Scientist: A phenylalanine in one of the target's loops has several binder side chains gathered around it. The target is a DUF2384 domain-containing protein from an unclassified Polaromonas, and the minibinder has 64 residues.

Target: MGTSIEPVTPAPDEKKAGLAGDRDFAAVRAGCQATGGAVRESDLAGWLEKRQRGDAVSLAKLIISGNIFGFEWQGNFWVPMFQFDFRDLSIRQAPRMVRAELEGVFDGWALAVWFVQPCVWLNGRSPLHLLEADLPAVLEAARSERLVATGWTGKPGASFATALRGRSHHAPAASAEAAGPGTGE

Starting binder: MRPLTDEEIEELVEEAKRMPYTPAHQAAVFLAFELEDFGFSGGEADAMRRELAELREEVRRLRR

Backbone model:
């Protein structure tokens, strides 16, 4: 009579949308550090309560309504703090405007990565780095990401944008010049 | 850069609140909130206070 101690095999399709790997999470937190870091939702709720600017319920409403974004890591929901104004803990409009351009395109994890990583549309600068210095450029970069993500490829009106991407040219300038009427939603 | 004292951190935070938004002010104030609210100690707290000293210098540079 033998006793098996082997664990049950986990489901093969258990992918955690919006989750980060250890190194990727560290990179996002590091990329946010110059603008206040990323904070667990539970800790942020405590900050808001202590400063009489909100609580766990009001914070959850902001997240559910999409007024701020965050991402899950190891059972905690994390909020990049560049979305707040440190003076009164109000929600800054510039990050909100950029996020709105990517509504339905990036989940919170993809959005966090996008904000902190070098961006091809911004000559290798991160969107977060340019948020204060050149908001219009960041908004255009977000619109370009939306165009790429929503399937310019294979649509009749998007043939130039597809060809440009395939040629690996300096994408933003060439794309804007010759994209024409095929760039929709 | 040496760690800032509690008094120096409080001065930094209060000065920053009177200034226009900048990323350096944002980072400094929220780092100070972490120190105050989460009870870091030992090497972690010293490292965070040194980071605040660096941000204080960046804030001062921005005021010029």
């Amino acid at each position: 009579m033998g006793t098996s101690i082997e664990p049950v095999t986990p489901a093969p399709d258990e992918k955690k949308a919006g989750l980060a790997g250890d190194r990727d999470f560290a990179a996002v937190r590091a990329g946010c550090q110059a603008t206040g870091g990323a904070v667990r939702e539970s800790d942020l709720a405590g900050w808001l309560e202590k400063r009489q600017r909100g609580d766990a319920v009001s914070l959850a409403k902001l997240i559910i309504s999409g007024n701020i974004f965050g991402f899950e890591w190891q059972g905690n929901f994390w909020v990049p703090m560049f979305q707040f104004d440190f003076r009164d803990l109000s929600i800054r409009q510039a990050p909100r405007m950029v996020r709105a351009e990517l509504e339905g395109v990036f989940d919170g994890w993809a959005l966090a990565v996008w904000f902190v990583q070098p961006c091809v549309w911004l000559n290798g600068r991160s969107p977060l780095h340019l948020l204060e210095a050149d908001l219009p450029a960041v908004l255009e970069a977000a619109r370009s990401e939306r165009l790429v993500a929503t399937g310019w490829t294979g649509k009749p009106g998007a043939s130039f944008a597809t060809a440009l991407r395939g040629r690996s040219h300096h994408a933003p300038a060439a794309s804007a010049e010759a994209a024409g009427p095929g760039t929709g939603e | 850069m040496r760690p800032l004292t509690d008094e120096e951190i409080e001065e930094l935070v209060e000065e920053a609140k009177r200034m226009p938004y900048t990323p350096a002010h944002q980072a400094a104030v929220f780092l100070a909130f972490e120190l105050e609210d989460f009870g870091f100690s030992g090497g972690e707290a010293d490292a965070m206070r040194r980071e605040l000293a660096e941000l204080r210098e960046e804030v001062r540079r921005l005021r010029r």

How do they meet?

Colleague: That residue is the target's F86. The binder's second helix runs past it and on to the target's W47, K50 and R51. Nothing here is measured in a lab: both the structures and the verdict on each mutation come from computer prediction.

Scientist: Each round mutates the incumbent, the best binder so far. Would you expect H25N/F33W to bind less well than the start?

Colleague: No, better binding is expected, and it becomes the incumbent. Both sit in the second helix. N25 touches the target's F86, as histidine did. W33 keeps phenylalanine's contacts with the target's W47 and R51 and also reaches L89, though the binder's E36 loses its salt bridge to R51. The larger ring may cover more hydrophobic surface, but the two mutations share the credit.

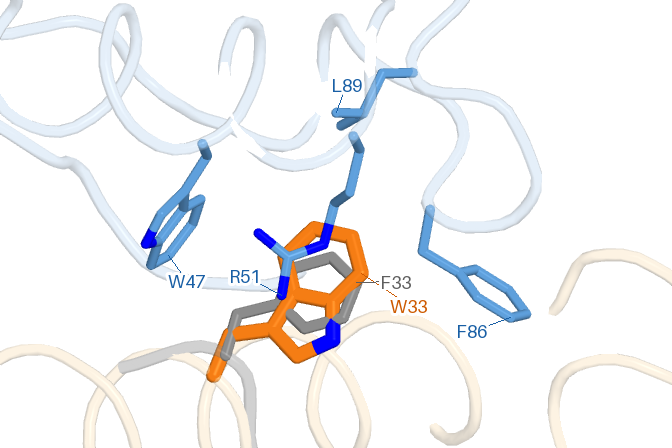
F33W near the target's W47, R51 and L89, with the old side chain gray, the new one orange and target residues blue. Here and below, any dashes link polar atoms that lie close in one sampled model; the text counts only contacts that most of the models share.

Scientist: Is M19L/P20S predicted to be better, worse or the same?

Colleague: Worse, so it is dropped. These residues lie in the loop before the second helix and only graze the target's R87, before and after. The contacts don't explain the loss, although replacing proline could loosen the loop.

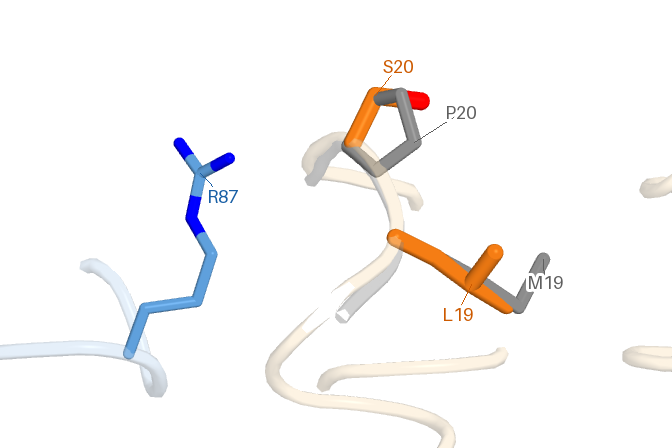
M19L/P20S beside the target's R87.

Scientist: Where does F38Y/M48Q land relative to the incumbent?

Colleague: Far below it, with no reliable bound structure predicted. The binder's F38, in the second helix, rests against the target's D43 and W47, while M48 in the third helix has no steady target contact. An added hydroxyl may fit poorly there, or glutamine may disturb the binder's own packing.

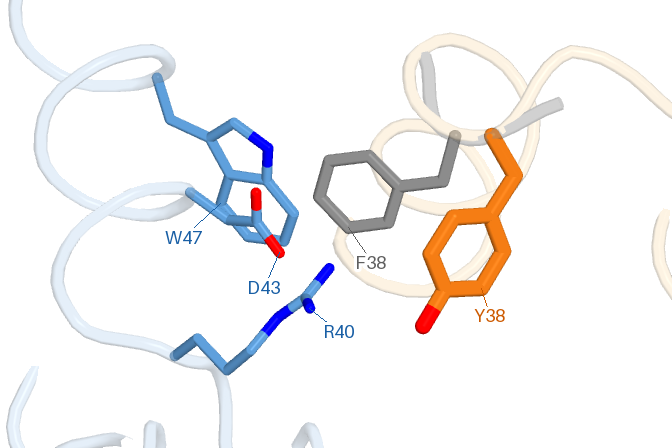
F38Y near the target's D43 and W47.

Scientist: Is weaker binding predicted for M1P/K17M?

Colleague: No, stronger binding is predicted, and both mutations carry forward. Position 1 has no steady target contact either way. In the first helix, K17 only brushes the target's F86 and R87, whereas M17 settles against F86. An uncharged, flexible side chain plausibly suits that ring and avoids repelling the arginine, though P1 may contribute too.

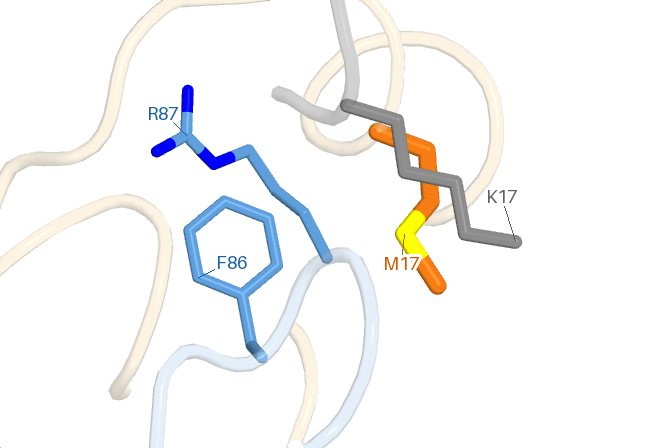
K17M beside the target's F86 and R87.

Scientist: Is P23V/A27M better, worse or the same in the prediction?

Colleague: Much worse. Early in the second helix, P23 lies against the target's E132, and valine touches T35 instead. M27 keeps alanine's contact with the target's A34 and adds Q33. Extra contact need not mean a better fit: the longer side chain may push the helix out of place.

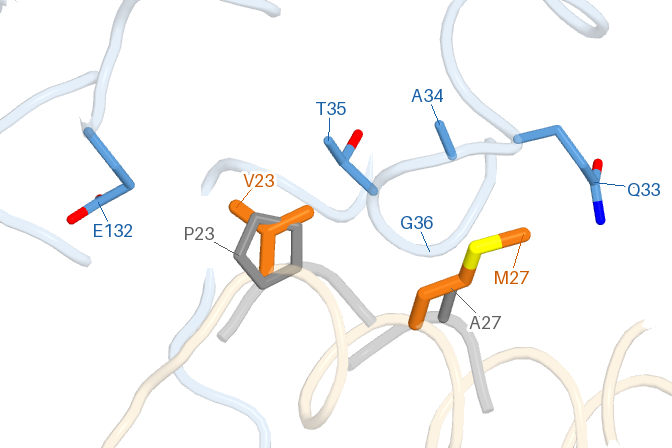
P23V/A27M near the target's Q33, A34, T35 and E132.

Scientist: Where does Y21H/F30M fall?

Colleague: Far below the incumbent, and the model cannot place it with confidence. The binder's loop residue Y21 lies against the target's F86, R92 and E132. F30, midway along the second helix, nestles among the target's G36, W47, M81, F86 and L89. Histidine is smaller and methionine lacks a flat ring, so either could leave a gap.

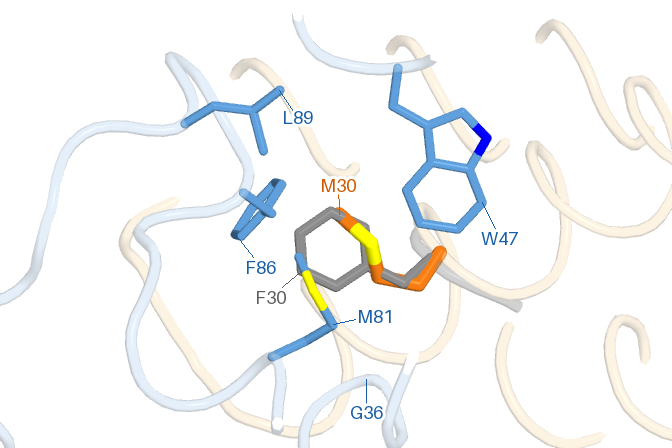
F30M among the target's G36, W47, M81, F86 and L89.

Scientist: Would you expect Y21E/Q26D/W33F to bind less well?

Colleague: Yes, far weaker binding is expected, with no trustworthy placement. In the incumbent, Q26 of the second helix hydrogen-bonds to the target's backbone at T35, M81, F84 and F86. Aspartate cannot donate such bonds, and E21 would bring negative charge near the target's E132. F33 also gives up the larger ring. Any of these could be responsible.

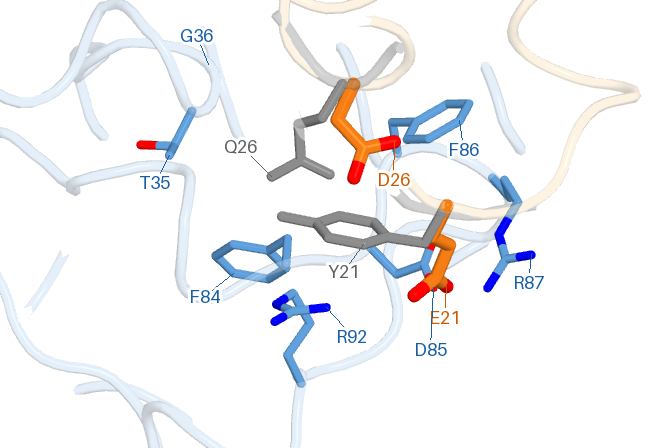
Y21E/Q26D laid onto the earlier design's pose, near the target's T35, F84, F86 and R92.

Scientist: Is N25Q/D37E/F38K predicted to be better, worse or the same?

Colleague: Far worse, and its position on the target is uncertain. The incumbent's N25 touches the target's F86, and its D37 hydrogen-bonds to W47. Both are merely lengthened. F38K is more drastic, swapping a ring beside the target's W47 for a charge. That is my suspect, although the target's D43 could in principle pair with lysine.

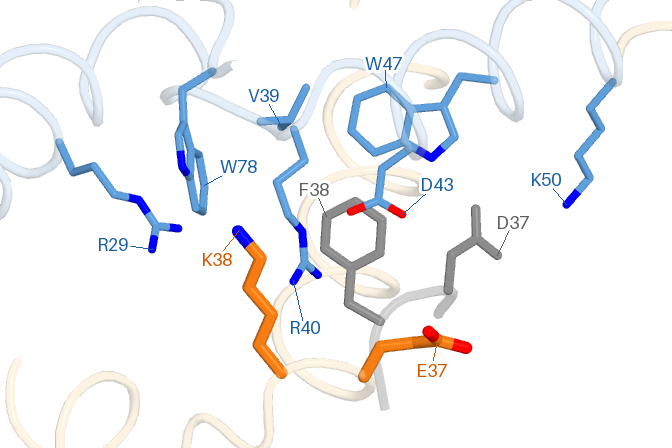
D37E/F38K laid onto the earlier design's pose, near the target's D43, W47 and K50.

Scientist: Where does M17K/W33F land?

Colleague: Far below the incumbent in the prediction. Both mutations restore starting residues. K17 still touches the target's F86, and F33 keeps W47 and R51 but loses L89. The binder regains a backbone hydrogen bond from M19 to the target's R87 and the salt bridge from E36 to R51, which apparently don't compensate. This supports M17, W33 or both, without separating them.

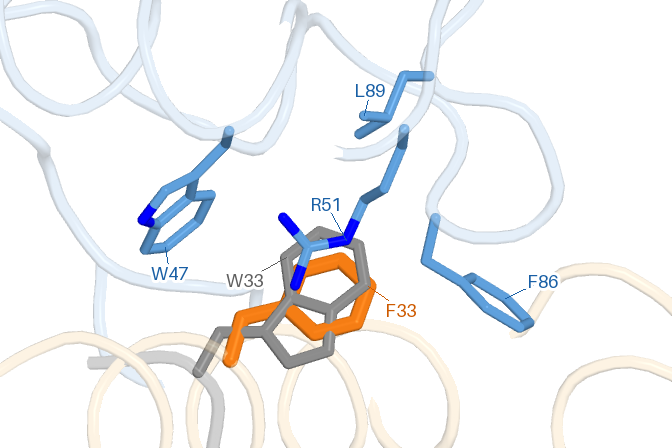
W33F near the target's W47, R51 and L89.

Scientist: Is A27F/W33R/F38N predicted to bind less well?

Colleague: Yes, much weaker binding is predicted, and no convincing complex emerges. Phenylalanine may crowd the spot where the binder's A27 meets the target's A34. Both rings flanking the target's W47 disappear too, and R33 would put positive charge beside the target's R51.

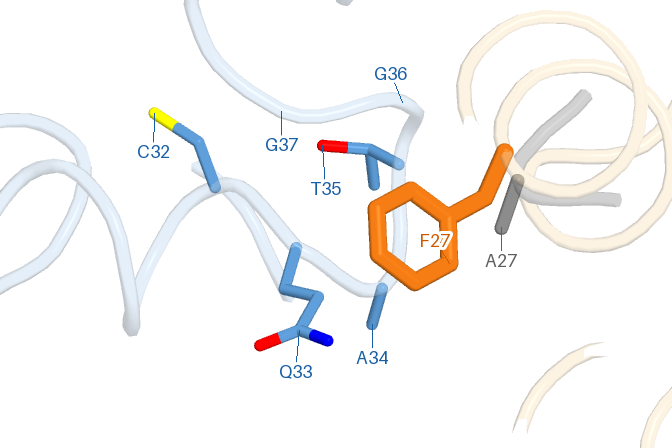
A27F laid onto the earlier design's pose, near the target's Q33, A34 and T35.

Scientist: Is M17A/F38N/E51A better, worse or the same, as modelled?

Colleague: Worse. A17 hardly reaches the target's F86, and N38 loses W47 and only skims D43. In the third helix, A51 gives up glutamate's hydrogen bond to the target's Q33. The binder's E34 also loses touch with W47. Shorter side chains seem to thin the interface in several places, so no single one takes the blame.

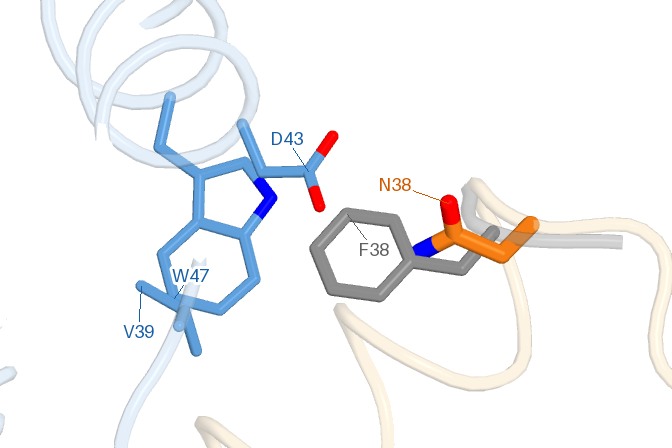
F38N near the target's V39, D43 and W47.

Scientist: How does P20E/W33Q/F38R place against the incumbent?

Colleague: Far below it, with no dependable binding arrangement predicted. The loop's P20 only grazes the target's F86 and R87. The likelier cost is replacing the binder's W33 and F38 with polar side chains, which probably cover the target's W47 poorly.

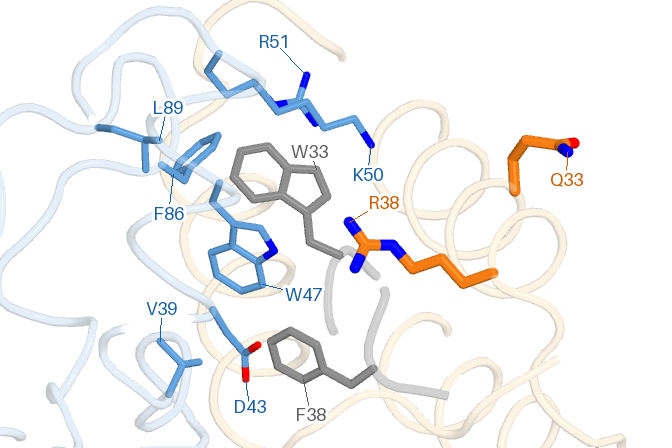
W33Q/F38R laid onto the earlier design's pose, near the target's D43, W47, R51 and L89.

Scientist: Would you expect M19G/Q26S/V59I to bind less well?

Colleague: No, better binding is expected, and it takes over as incumbent. M19 only brushes the target's R87, whereas G19 makes a backbone hydrogen bond to it. S26 keeps the bond to the target's T35 backbone and the contact with F86, but gives up the backbone bonds to M81, F84 and F86. The binder's Y21 gains contact with the target's D85. Position 59, in the third helix, has no steady target contact either way.

Scientist: How can it improve while losing hydrogen bonds?

Colleague: A flexible glycine and a small serine may let the binder settle more comfortably around the target's loop. That is an inference, since no mutation is isolated, but glutamine's extra bonds are evidently dispensable here.

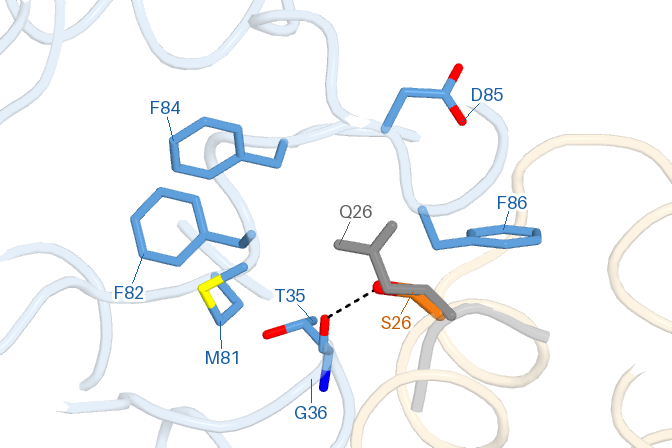
Q26S near the target's T35, M81, F84 and F86.

Scientist: Is S26F/E34R predicted to be better, worse or the same?

Colleague: Much worse, with no credible placement. Phenylalanine adds bulk and cannot make serine's hydrogen bond to the target's T35. The binder's E34, in the second helix, lies against the target's V39 and W47, and arginine reverses its charge. Either could upset the fit.

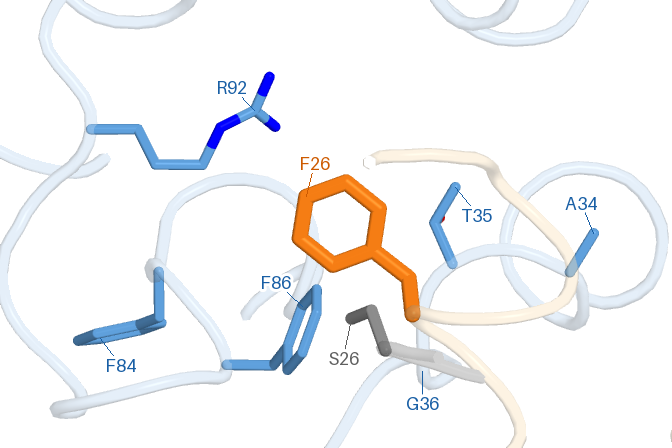
S26F near the target's T35, F84 and F86.

Scientist: Where does A27I/F30T land?

Colleague: Far below the incumbent, and the prediction settles on no clear complex. Isoleucine adds bulk against the target's A34, while threonine probably cannot fill F30's space between the target's W47, M81 and F86. Both are also beta-branched, which helices tend to disfavor.

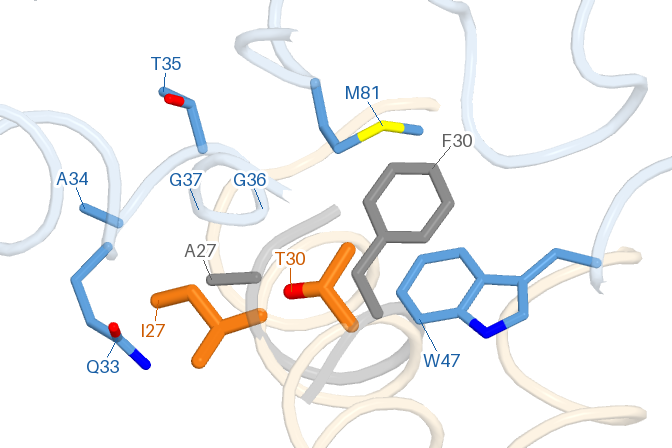
A27I/F30T near the target's A34, G36, W47 and M81.

Scientist: Is weaker binding expected from S26I/E34S?

Colleague: Yes, far weaker binding is predicted, and its docking is unresolved. Isoleucine cannot hydrogen-bond through its side chain to the target's T35, and S34 may be too short to reach V39 and W47. Position 26 may need a hydrogen-bond donor, which glutamine and serine offer and aspartate, phenylalanine and isoleucine don't. But each of those comes with other mutations.

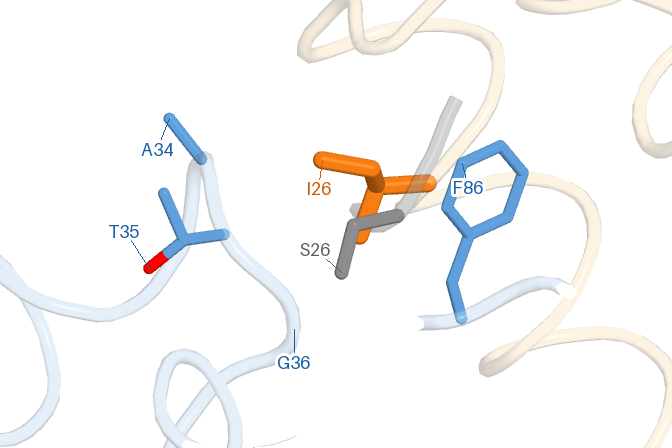
S26I near the target's A34, T35 and F86.

Scientist: Is I9V/N25H/W33E better, worse or the same, as computed?

Colleague: Far worse, with no firm placement. I9 in the first helix has no steady target contact, and H25 restores a starting residue beside the target's F86. That points toward W33E. Glutamate might pair with the target's R51, but it would hardly replace a broad ring against W47 and L89.

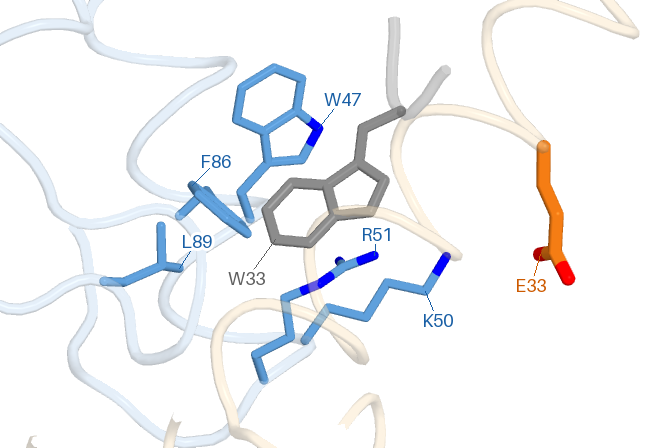
W33E laid onto the earlier design's pose, near the target's W47, R51 and L89.

Scientist: Where does E36D/D37S land?

Colleague: About on par in the prediction, so the incumbent stays. Late in the second helix, D36 keeps glutamate's salt bridge to the target's K50. S37 loses aspartate's bridge to K50 but still hydrogen-bonds to W47. One acidic partner for that lysine may be enough.

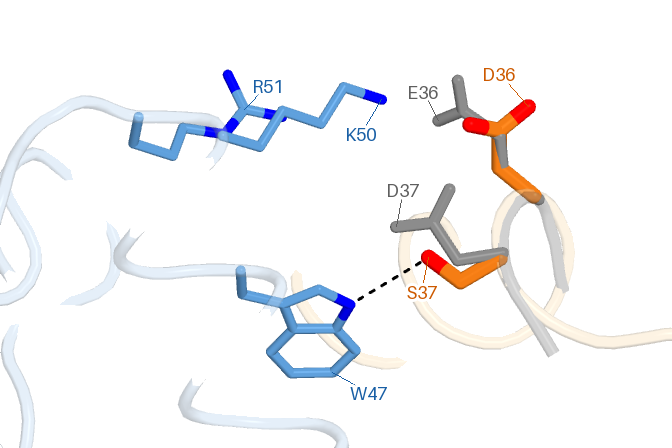
E36D/D37S near the target's W47, K50 and R51.

Scientist: Which design is best overall?

Colleague: The one carrying M1P/K17M/M19G/H25N/Q26S/F33W/V59I. It is predicted to bind far better than the start, with a confidently modelled interface.

Final binder: PRPLTDEEIEELVEEAMRGPYTPANSAAVFLAWELEDFGFSGGEADAMRRELAELREEIRRLRR

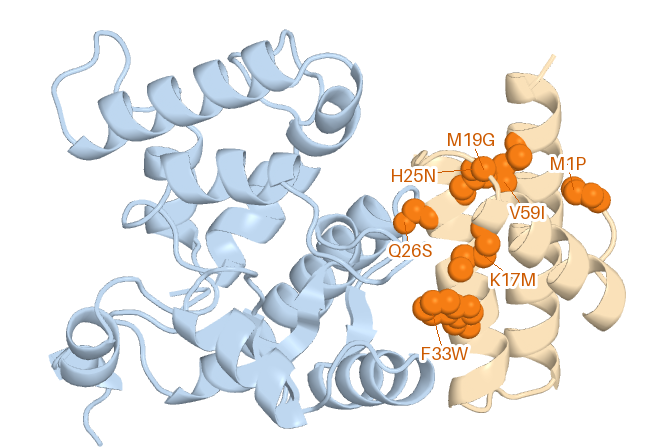
The whole final complex, with the target pale blue, the binder pale orange and side chains that differ from the start as orange spheres.

Scientist: So what does this target want from a binder?

Colleague: The predictions favor hydrophobic cover for the target's F86 and W47. The binder's F30 spans both. M17, Y21, N25 and V29 surround F86, while W33 and F38 flank W47, with W33 also reaching L89. They favor large aromatic rings at binder positions 21, 30, 33 and 38, methionine at 17, and a small side chain at 27 against the target's A34.

Around those, the best design has G19's backbone bonded to the target's R87, S26 bonded to T35, E34 against V39 and W47, and E51 bonded to Q33. Binder positions 36 and 37 seem more forgiving, in a variant that keeps an acid for the target's K50 and a hydrogen bond to W47.

The predictions disfavor polar or charged replacements for the rings, bulk at 27, large hydrophobic side chains at 26, and losing the prolines at 20 and 23. Because mutations come in groups, each of these preferences is an inference.